Substitutions in a nanobody against a bacterial DUF2185 protein

A phenylalanine on a beta strand gives this site an aromatic landmark, between an acidic loop and a stretch carrying valine, proline and threonine. The target is a bacterial DUF2185 domain-containing protein, and the binder is a nanobody.

Target: MIEPWPFLDPRNVAVFTTQSVLENRAPILMVTHDEDDGSWQFLDGTVPKTEDGRIMGLEEIVSKDHSILELADLPEGWMAYRQTPLSPWKRMKHGSSNYEE

Starting nanobody: QVQLQESGGGLVQAGGSLRLSCAASGITLSTYRAAWYRQTPGKQRERIAIINIGGTTRYVDSVKGRFTISRDDAKNTMYLQMNSLIPEDTAVYYCNLERRLLGVDEDFWGRGTQVTVSS

Structure prediction before any mutation:
Amino acid sequence: MIEPWPFLDPRNVAVFTTQSVLENRAPILMVTHDEDDGSWQFLDGTVPKTEDGRIMGLEEIVSKDHSILELADLPEGWMAYRQTPLSPWKRMKHGSSNYEE
Amino acid sequence: QVQLQESGGGLVQAGGSLRLSCAASGITLSTYRAAWYRQTPGKQRERIAIINIGGTTRYVDSVKGRFTISRDDAKNTMYLQMNSLIPEDTAVYYCNLERRLLGVDEDFWGRGTQVTVSS
Repeated sequence: MIEPWPFLDPRNVAVFTTQSVLENRAPILMVTHDEDDGSWQFLDGTVPKTEDGRIMGLEEIVSKDHSILELADLPEGWMAYRQTPLSPWKRMKHGSSNYEE
Repeated sequence: QVQLQESGGGLVQAGGSLRLSCAASGITLSTYRAAWYRQTPGKQRERIAIINIGGTTRYVDSVKGRFTISRDDAKNTMYLQMNSLIPEDTAVYYCNLERRLLGVDEDFWGRGTQVTVSS
């Protein structure tokens, strides 16, 4: 169990991810914290297919990648991204509808 | 084929209650944000309640304390419990599922169900 728990959200809140992240086939490279409903998304930086969406518990996601703890204070309406799992997180206000041009 | 089917609308006296249901088929509800909208003639459709994938709910002020959105992911169905109804609640009610991923929007709507609140 991760202690201290730095998120305002409960450890078991359902968060969005993809099948590839859940199955450890892709790293988490992008995190969003929705302004409208407060939900979290943990993505590999590509556009997932409709059928590849999955739900996990928030602590389960953190257990896959402890760097996610750095993002516990990411405000609603913000996102964080990195090029590789070894890169530091960069934060930006979510103002783009498309990350891949 | 994705379908959202509302039920439970109808005519009710002021002060009464209704429970709206929205059954989803061709899509799995659990990875979508769910919402109820309503629309009166001549006005834009208004989102009145949302429930995110984690269960957090948000409401517009006009329905807070009277309406409750919920979801049952095992039944692929979402609900709106409407209590203490007033004539101003008269509208067509629509269920909605939305998922926005990396700028790609998925947005599904039901056909709507009429709710009429008489004084």

All structures and changes in binding described here are predictions, not measurements. Residues are numbered sequentially along each chain, without an antibody numbering scheme. Each step alters the reference, meaning the best design so far, and is compared with it. Substitutions are always in the binder, whose variable loops are CDR1, CDR2 and CDR3.

Step 1. Q: What do p.Thr31Tyr and p.Arg33Lys do in CDR1? A: They are predicted to be deleterious. In the reference, Thr31 rests against target Phe16 and Arg54, while Arg33 forms a salt bridge with target Asp36. Tyrosine is bulkier and lysine has less reach, but the variant cannot be placed reliably, so the cause is uncertain.

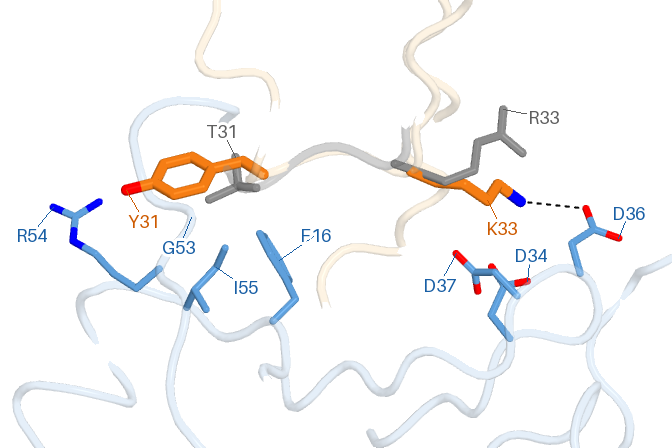
The p.Thr31Tyr and p.Arg33Lys sites with target Phe16, Asp36 and Arg54, showing old side chains in gray, new ones in orange and target residues in blue. The close-ups each come from a single predicted structure, whose polar contacts are dashed; some don't hold up in repeat predictions, and the text doesn't count them.

Step 2. Q: How does p.Thr56Ser in CDR2 fare with p.Arg100Leu in CDR3? A: The pair is disfavored by the calculation. Thr56 only grazes target Asp37, and the backbone of Arg100 hydrogen-bonds to target Gln41. Leucine may suit these polar surroundings poorly, though no dependable model of the complex emerges.

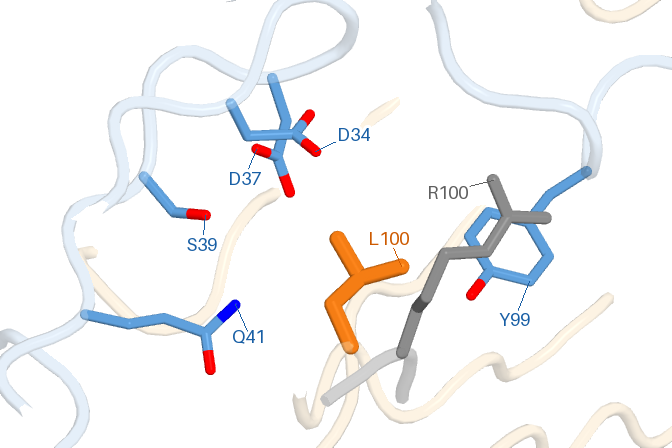
The p.Arg100Leu site with target Asp34, Asp37 and Gln41.

Step 3. Q: What follows from p.Thr56Ile in CDR2 and p.Asp105Ile in CDR3? A: Predicted affinity increases, and this becomes the reference. Ile56 still just brushes target Asp37, and neither residue at 105 holds a steady contact. Binder Leu101 newly leans on target Gln41. Removing a negative charge may help against an acidic target, but the contacts explain little.

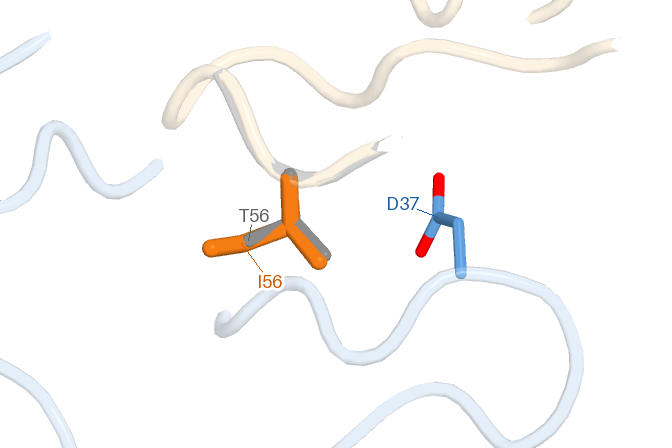
The p.Thr56Ile site with target Asp37.

Step 4. Q: What about p.Ser30Thr in CDR1 with p.Arg100Gly in CDR3? A: The result is a large predicted loss, with no trustworthy binding geometry. Ser30 lies at the fringe, by target Ile55. Glycine at 100 removes a positive charge and could loosen the backbone that bonds to target Gln41.

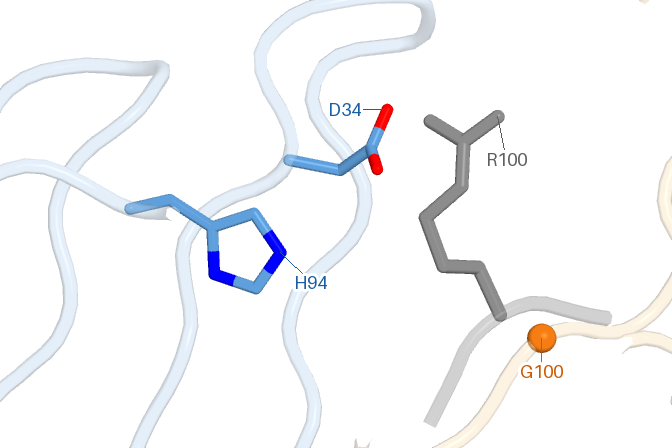
The p.Arg100Gly site with target Asp34 and His94.

Step 5. Q: How do p.Ser30Glu in CDR1 and p.Ile53Glu in CDR2 affect binding? A: They are expected to reduce affinity sharply. Ile53 covers target Ala14, Val15 and Phe16, a nonpolar patch where a carboxylate would shed water without finding a partner. Glu30 adds further negative charge. These are inferences, since the variant's position is unresolved.

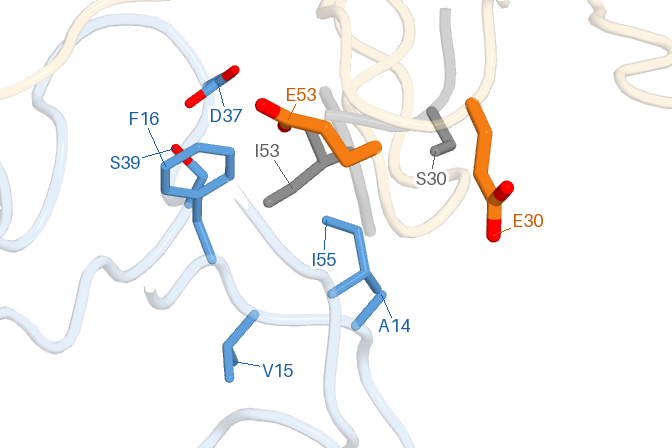
The p.Ser30Glu and p.Ile53Glu sites with target Ala14, Val15, Phe16 and Ile55.

Step 6. Q: What happens with p.Ile53Val and p.Gly54Pro, neighbors in CDR2? A: The calculation strongly disfavors them and finds no convincing arrangement. Valine offers less surface to the target's Phe16 patch. Proline restricts the backbone where Gly54 skims target Val13 and Ala14. Either could be responsible.

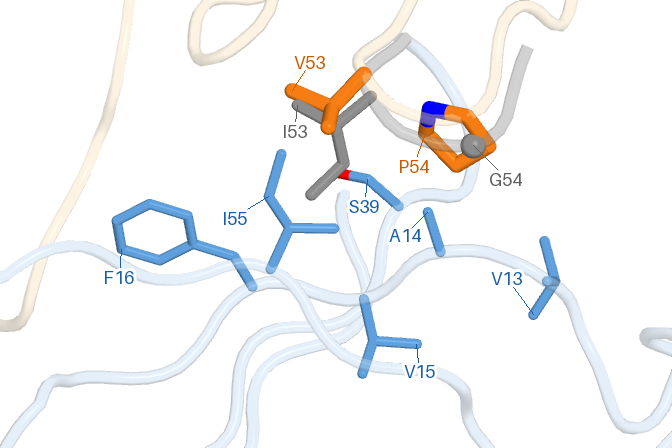
The p.Ile53Val and p.Gly54Pro sites with target Val13, Ala14 and Phe16.

Step 7. Q: What comes of p.Arg99Met and p.Val104Asp in CDR3? A: They bring a predicted gain and are carried forward. Arg99 lay against target Phe16 and hydrogen-bonded to the backbone of target Thr50. Met99 instead rests on Thr50. Position 104 trades target Val47 for Lys49 and Thr50, with aspartate now bonding to the Thr50 backbone, plausibly a good use of a short hydrogen-bond acceptor. Binder Leu102 adds a backbone bond to target Gln41 and contact with Pro48, while binder Thr31 leaves target Phe16 and Arg54.

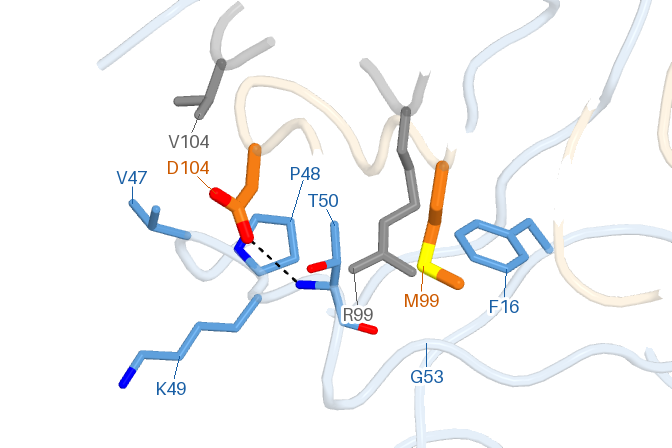
The p.Arg99Met and p.Val104Asp sites with target Phe16, Val47, Lys49 and Thr50.

Step 8. Q: What is the effect of p.Arg33Lys in CDR1 with p.Ile53Met in CDR2? A: Predicted affinity decreases steeply. Lys33 exchanges the salt bridge to target Asp36 for bridges to Asp34 and Asp37. Met53 keeps target Phe16 and Ile55 but loses Ala14 and Val15, and binder Arg58 loses its bond to the target Asp36 backbone. New salt bridges evidently need not improve a design.

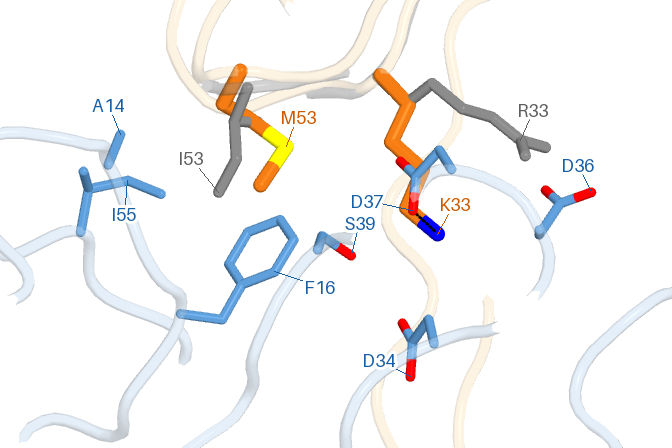
The p.Arg33Lys and p.Ile53Met sites with target Phe16, Asp34, Asp36 and Asp37.

Step 9. Q: How does p.Gly54Ile in CDR2 combine with p.Leu102Trp in CDR3? A: The combination is predicted to be strongly deleterious. Leu102 nestles against target Met30 and Pro48, where tryptophan may be too large, and a branched residue at 54 may strain CDR2. The modelled complex is too uncertain to tell.

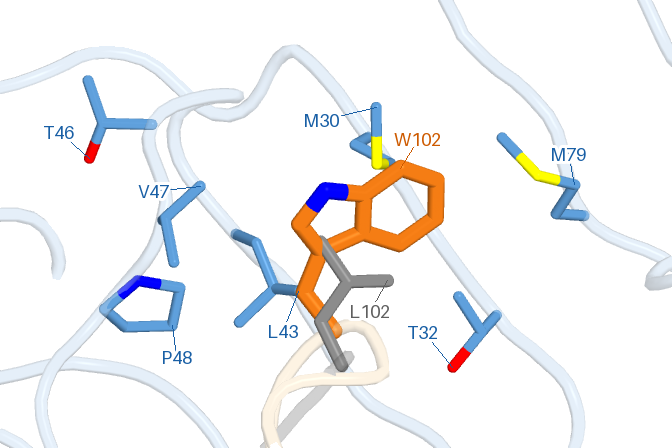
The p.Leu102Trp site with target Met30, Leu43 and Pro48.

Step 10. Q: What do p.Gly54Asn in CDR2 and p.Glu98Arg in CDR3 change? A: They are expected to enhance affinity, and both enter the reference. Where glycine made only glancing contact, Asn54 settles against target Val13 and Ala14 and hydrogen-bonds to the Ala14 backbone. Glu98 had no steady partner, whereas Arg98 forms a salt bridge with target Glu100. These additions apparently outweigh binder Ile53 losing target Val15 and binder Arg58 losing its bond to the target Asp36 backbone.

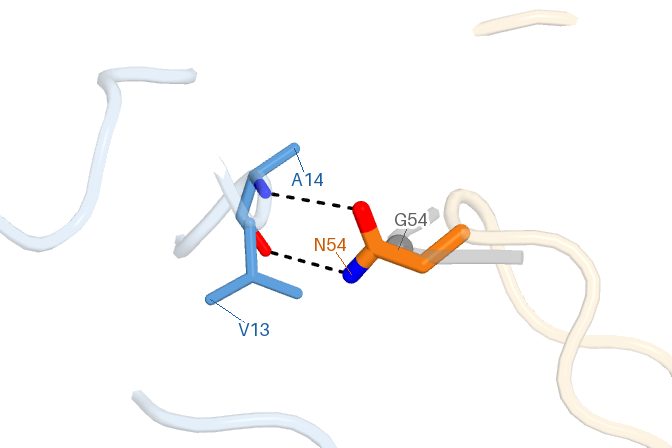
The p.Gly54Asn site with target Val13 and Ala14.

Step 11. Q: Where do p.Thr31Ser in CDR1 and p.Arg98Glu in CDR3 lead? A: They are predicted to be neutral, so the reference stays. Ser31 only brushes target Ile55, which threonine rested on. The salt bridge from 98 to target Glu100 disappears, as does one from binder Arg100 to target Asp34. Neither bridge looks essential, which hints that Asn54 contributed more to the previous gain.

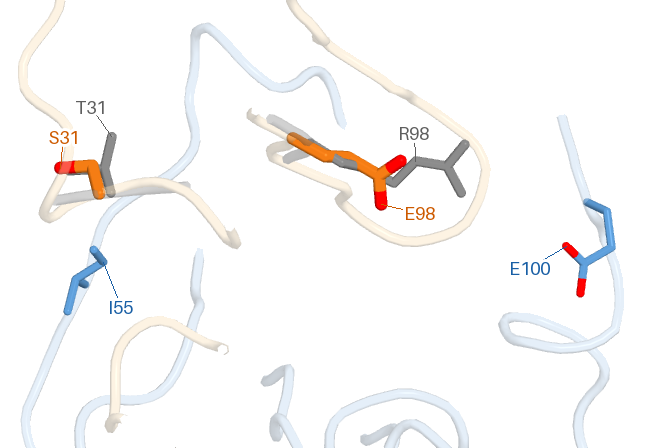
The p.Thr31Ser and p.Arg98Glu sites with target Ile55 and Glu100.

Step 12. Q: How do p.Asn54Met in CDR2 and p.Asp104Tyr in CDR3 fare? A: A large loss is predicted, and the variant has no reliable placement. Both replace short polar side chains with bulkier ones, probably sacrificing the hydrogen bonds to the target backbone at Ala14 and Thr50.

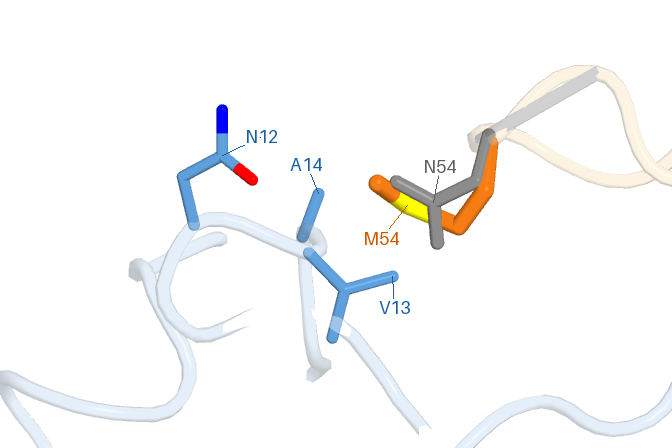
The p.Asn54Met site with target Asn12, Val13 and Ala14, the variant overlaid on the earlier design's pose.

Step 13. Q: What results from p.Asn52Asp in CDR2 and p.Arg100Ser in CDR3? A: The pair is heavily disfavored by the calculation. Asn52 hydrogen-bonds to the backbone of target Asp37, and aspartate would bring like charges together there. Serine cannot replace Arg100's salt bridge to target Asp34. Without a credible structure, both explanations remain tentative.

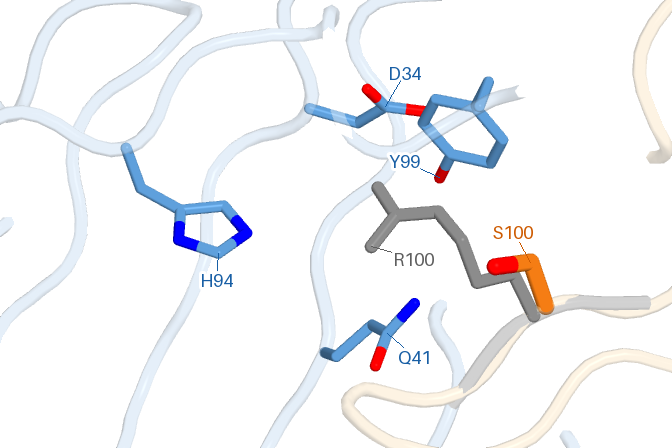
The p.Arg100Ser site with target Asp34 and Gln41.

Step 14. Q: What about p.Ile53Leu in CDR2 with p.Asp104Trp in CDR3? A: Predicted affinity decreases markedly, and the binding geometry is left in doubt. Leucine branches differently from the isoleucine that fits against target Ala14, Phe16 and Ile55. Tryptophan removes the carboxylate beside target Lys49 and Thr50 and may crowd them.

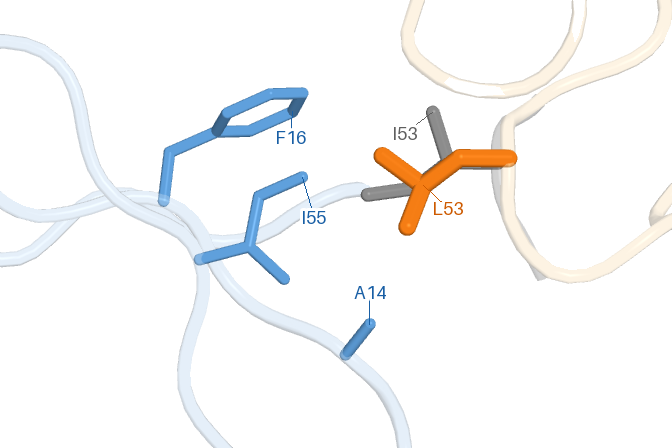
The p.Ile53Leu site with target Ala14, Phe16 and Ile55.

Step 15. Q: What do p.Arg33Glu in CDR1 and p.Leu101Ala in CDR3 do? A: They are expected to reduce affinity greatly. Arg33 lies against target Asp37, so reversing its charge invites repulsion, and alanine would give up much of Leu101's contact with target Pro48. No dependable complex is available to confirm either effect.

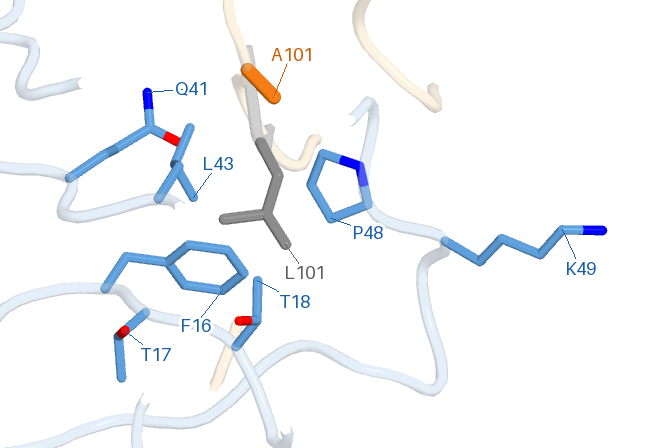
The p.Leu101Ala site with target Phe16, Leu43 and Pro48.

Step 16. Q: How do p.Arg98Leu and p.Asp104Glu in CDR3 compare with the reference? A: They give a predicted loss. Leu98 finds no steady partner in place of target Glu100. Glu104 moves to target Val47 and Pro48, abandoning Lys49 and the Thr50 backbone bond. Since step 11 tolerates losing Arg98, the longer side chain at 104 is the likelier cause.

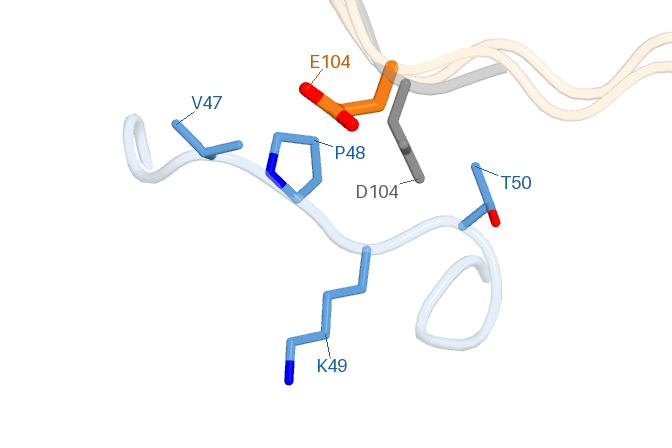
The p.Asp104Glu site with target Val47, Pro48, Lys49 and Thr50.

Step 17. Q: What follows from p.Leu29Ile in CDR1 and p.Arg100Leu in CDR3? A: They are predicted to be highly deleterious. Position 29 has no steady target contact before or after. Leu100 only grazes target Asp34 and Gln41, losing both the salt bridge and the backbone bond, and binder Leu102 slips off target Pro48. Arginine may therefore help seat the loop, though an indirect effect of Ile29 remains possible.

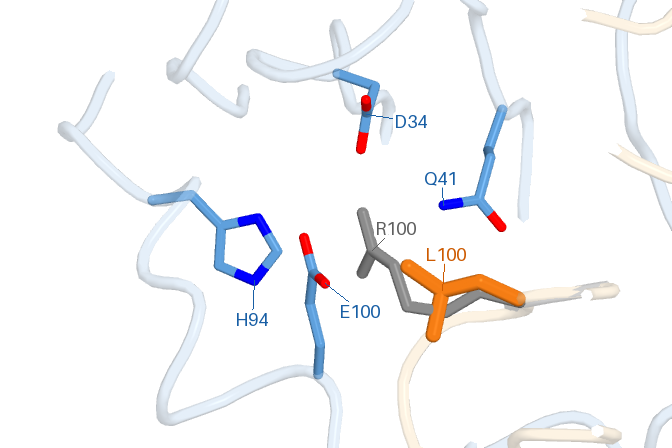
The p.Arg100Leu site with target Asp34, Gln41 and Glu100.

Step 18. Q: What is the effect of p.Asn54Tyr in CDR2 with p.Leu101Arg in CDR3? A: The calculation strongly disfavors the pair and cannot place the variant with confidence. Tyrosine is unlikely to reproduce asparagine's bond to the target Ala14 backbone. Arginine puts a charge against nonpolar target Pro48, next to the positive Lys49.

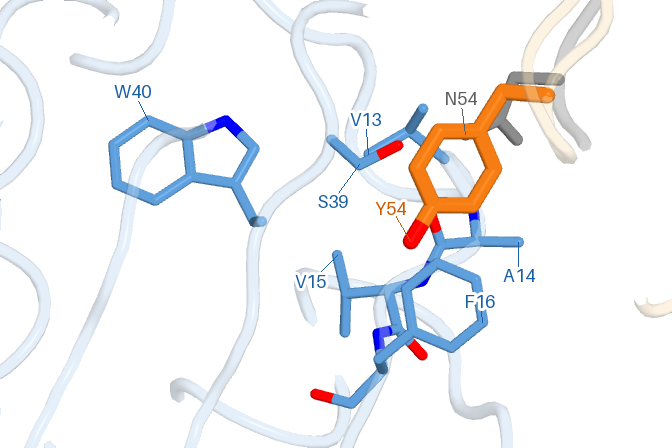
The p.Asn54Tyr site with target Val13, Ala14 and Phe16, the variant overlaid on the earlier design's pose.

The best design overall is the reference from step 10, carrying p.Gly54Asn, p.Thr56Ile, p.Glu98Arg, p.Arg99Met, p.Val104Asp and p.Asp105Ile. It shows a large predicted gain over the start, and its interface is modelled with confidence.

Final nanobody: QVQLQESGGGLVQAGGSLRLSCAASGITLSTYRAAWYRQTPGKQRERIAIININGITRYVDSVKGRFTISRDDAKNTMYLQMNSLIPEDTAVYYCNLRMRLLGDIEDFWGRGTQVTVSS

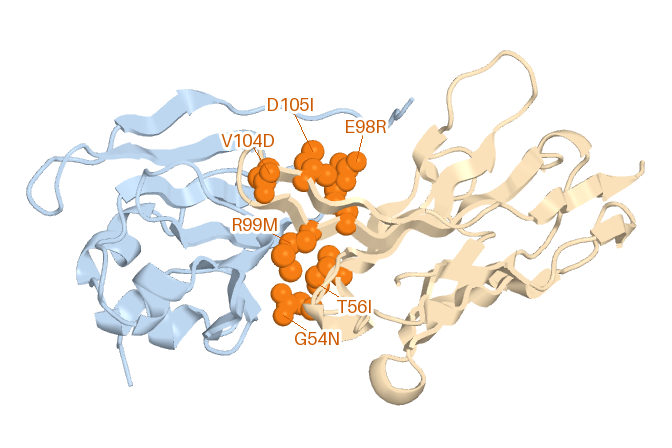
The whole final complex, with the target in pale blue, the binder in pale orange and side chains that differ from the start as orange spheres.

What does this target want from a binder? Because substitutions come in pairs, single-position preferences are inferences. The predictions favor nonpolar side chains of moderate size on its hydrophobic patches: binder Ile53 against target Ala14, Phe16 and Ile55, and binder Leu101 and Leu102 around target Pro48 and Met30. They also favor short polar side chains that reach the target backbone, with binder Asn52 bonding at Asp37, Asn54 at Ala14 and Asp104 at Thr50, which binder Met99 also touches.

Facing the acidic residues, the favored design keeps arginines: binder Arg33 by target Asp37, framework Arg47 by target Asp36, Arg58 by target Glu76 and Arg100 by target Asp34. The backbones of binder Arg100 and Leu102 bond to target Gln41. Every variant that replaces Arg33, Ile53 or Arg100 is disfavored, whereas Thr31 and Arg98 appear more negotiable. The predictions argue against acidic residues at binder positions 33, 52 and 53, bulky ones at 54, 102 and 104, and shrinking or charging Leu101.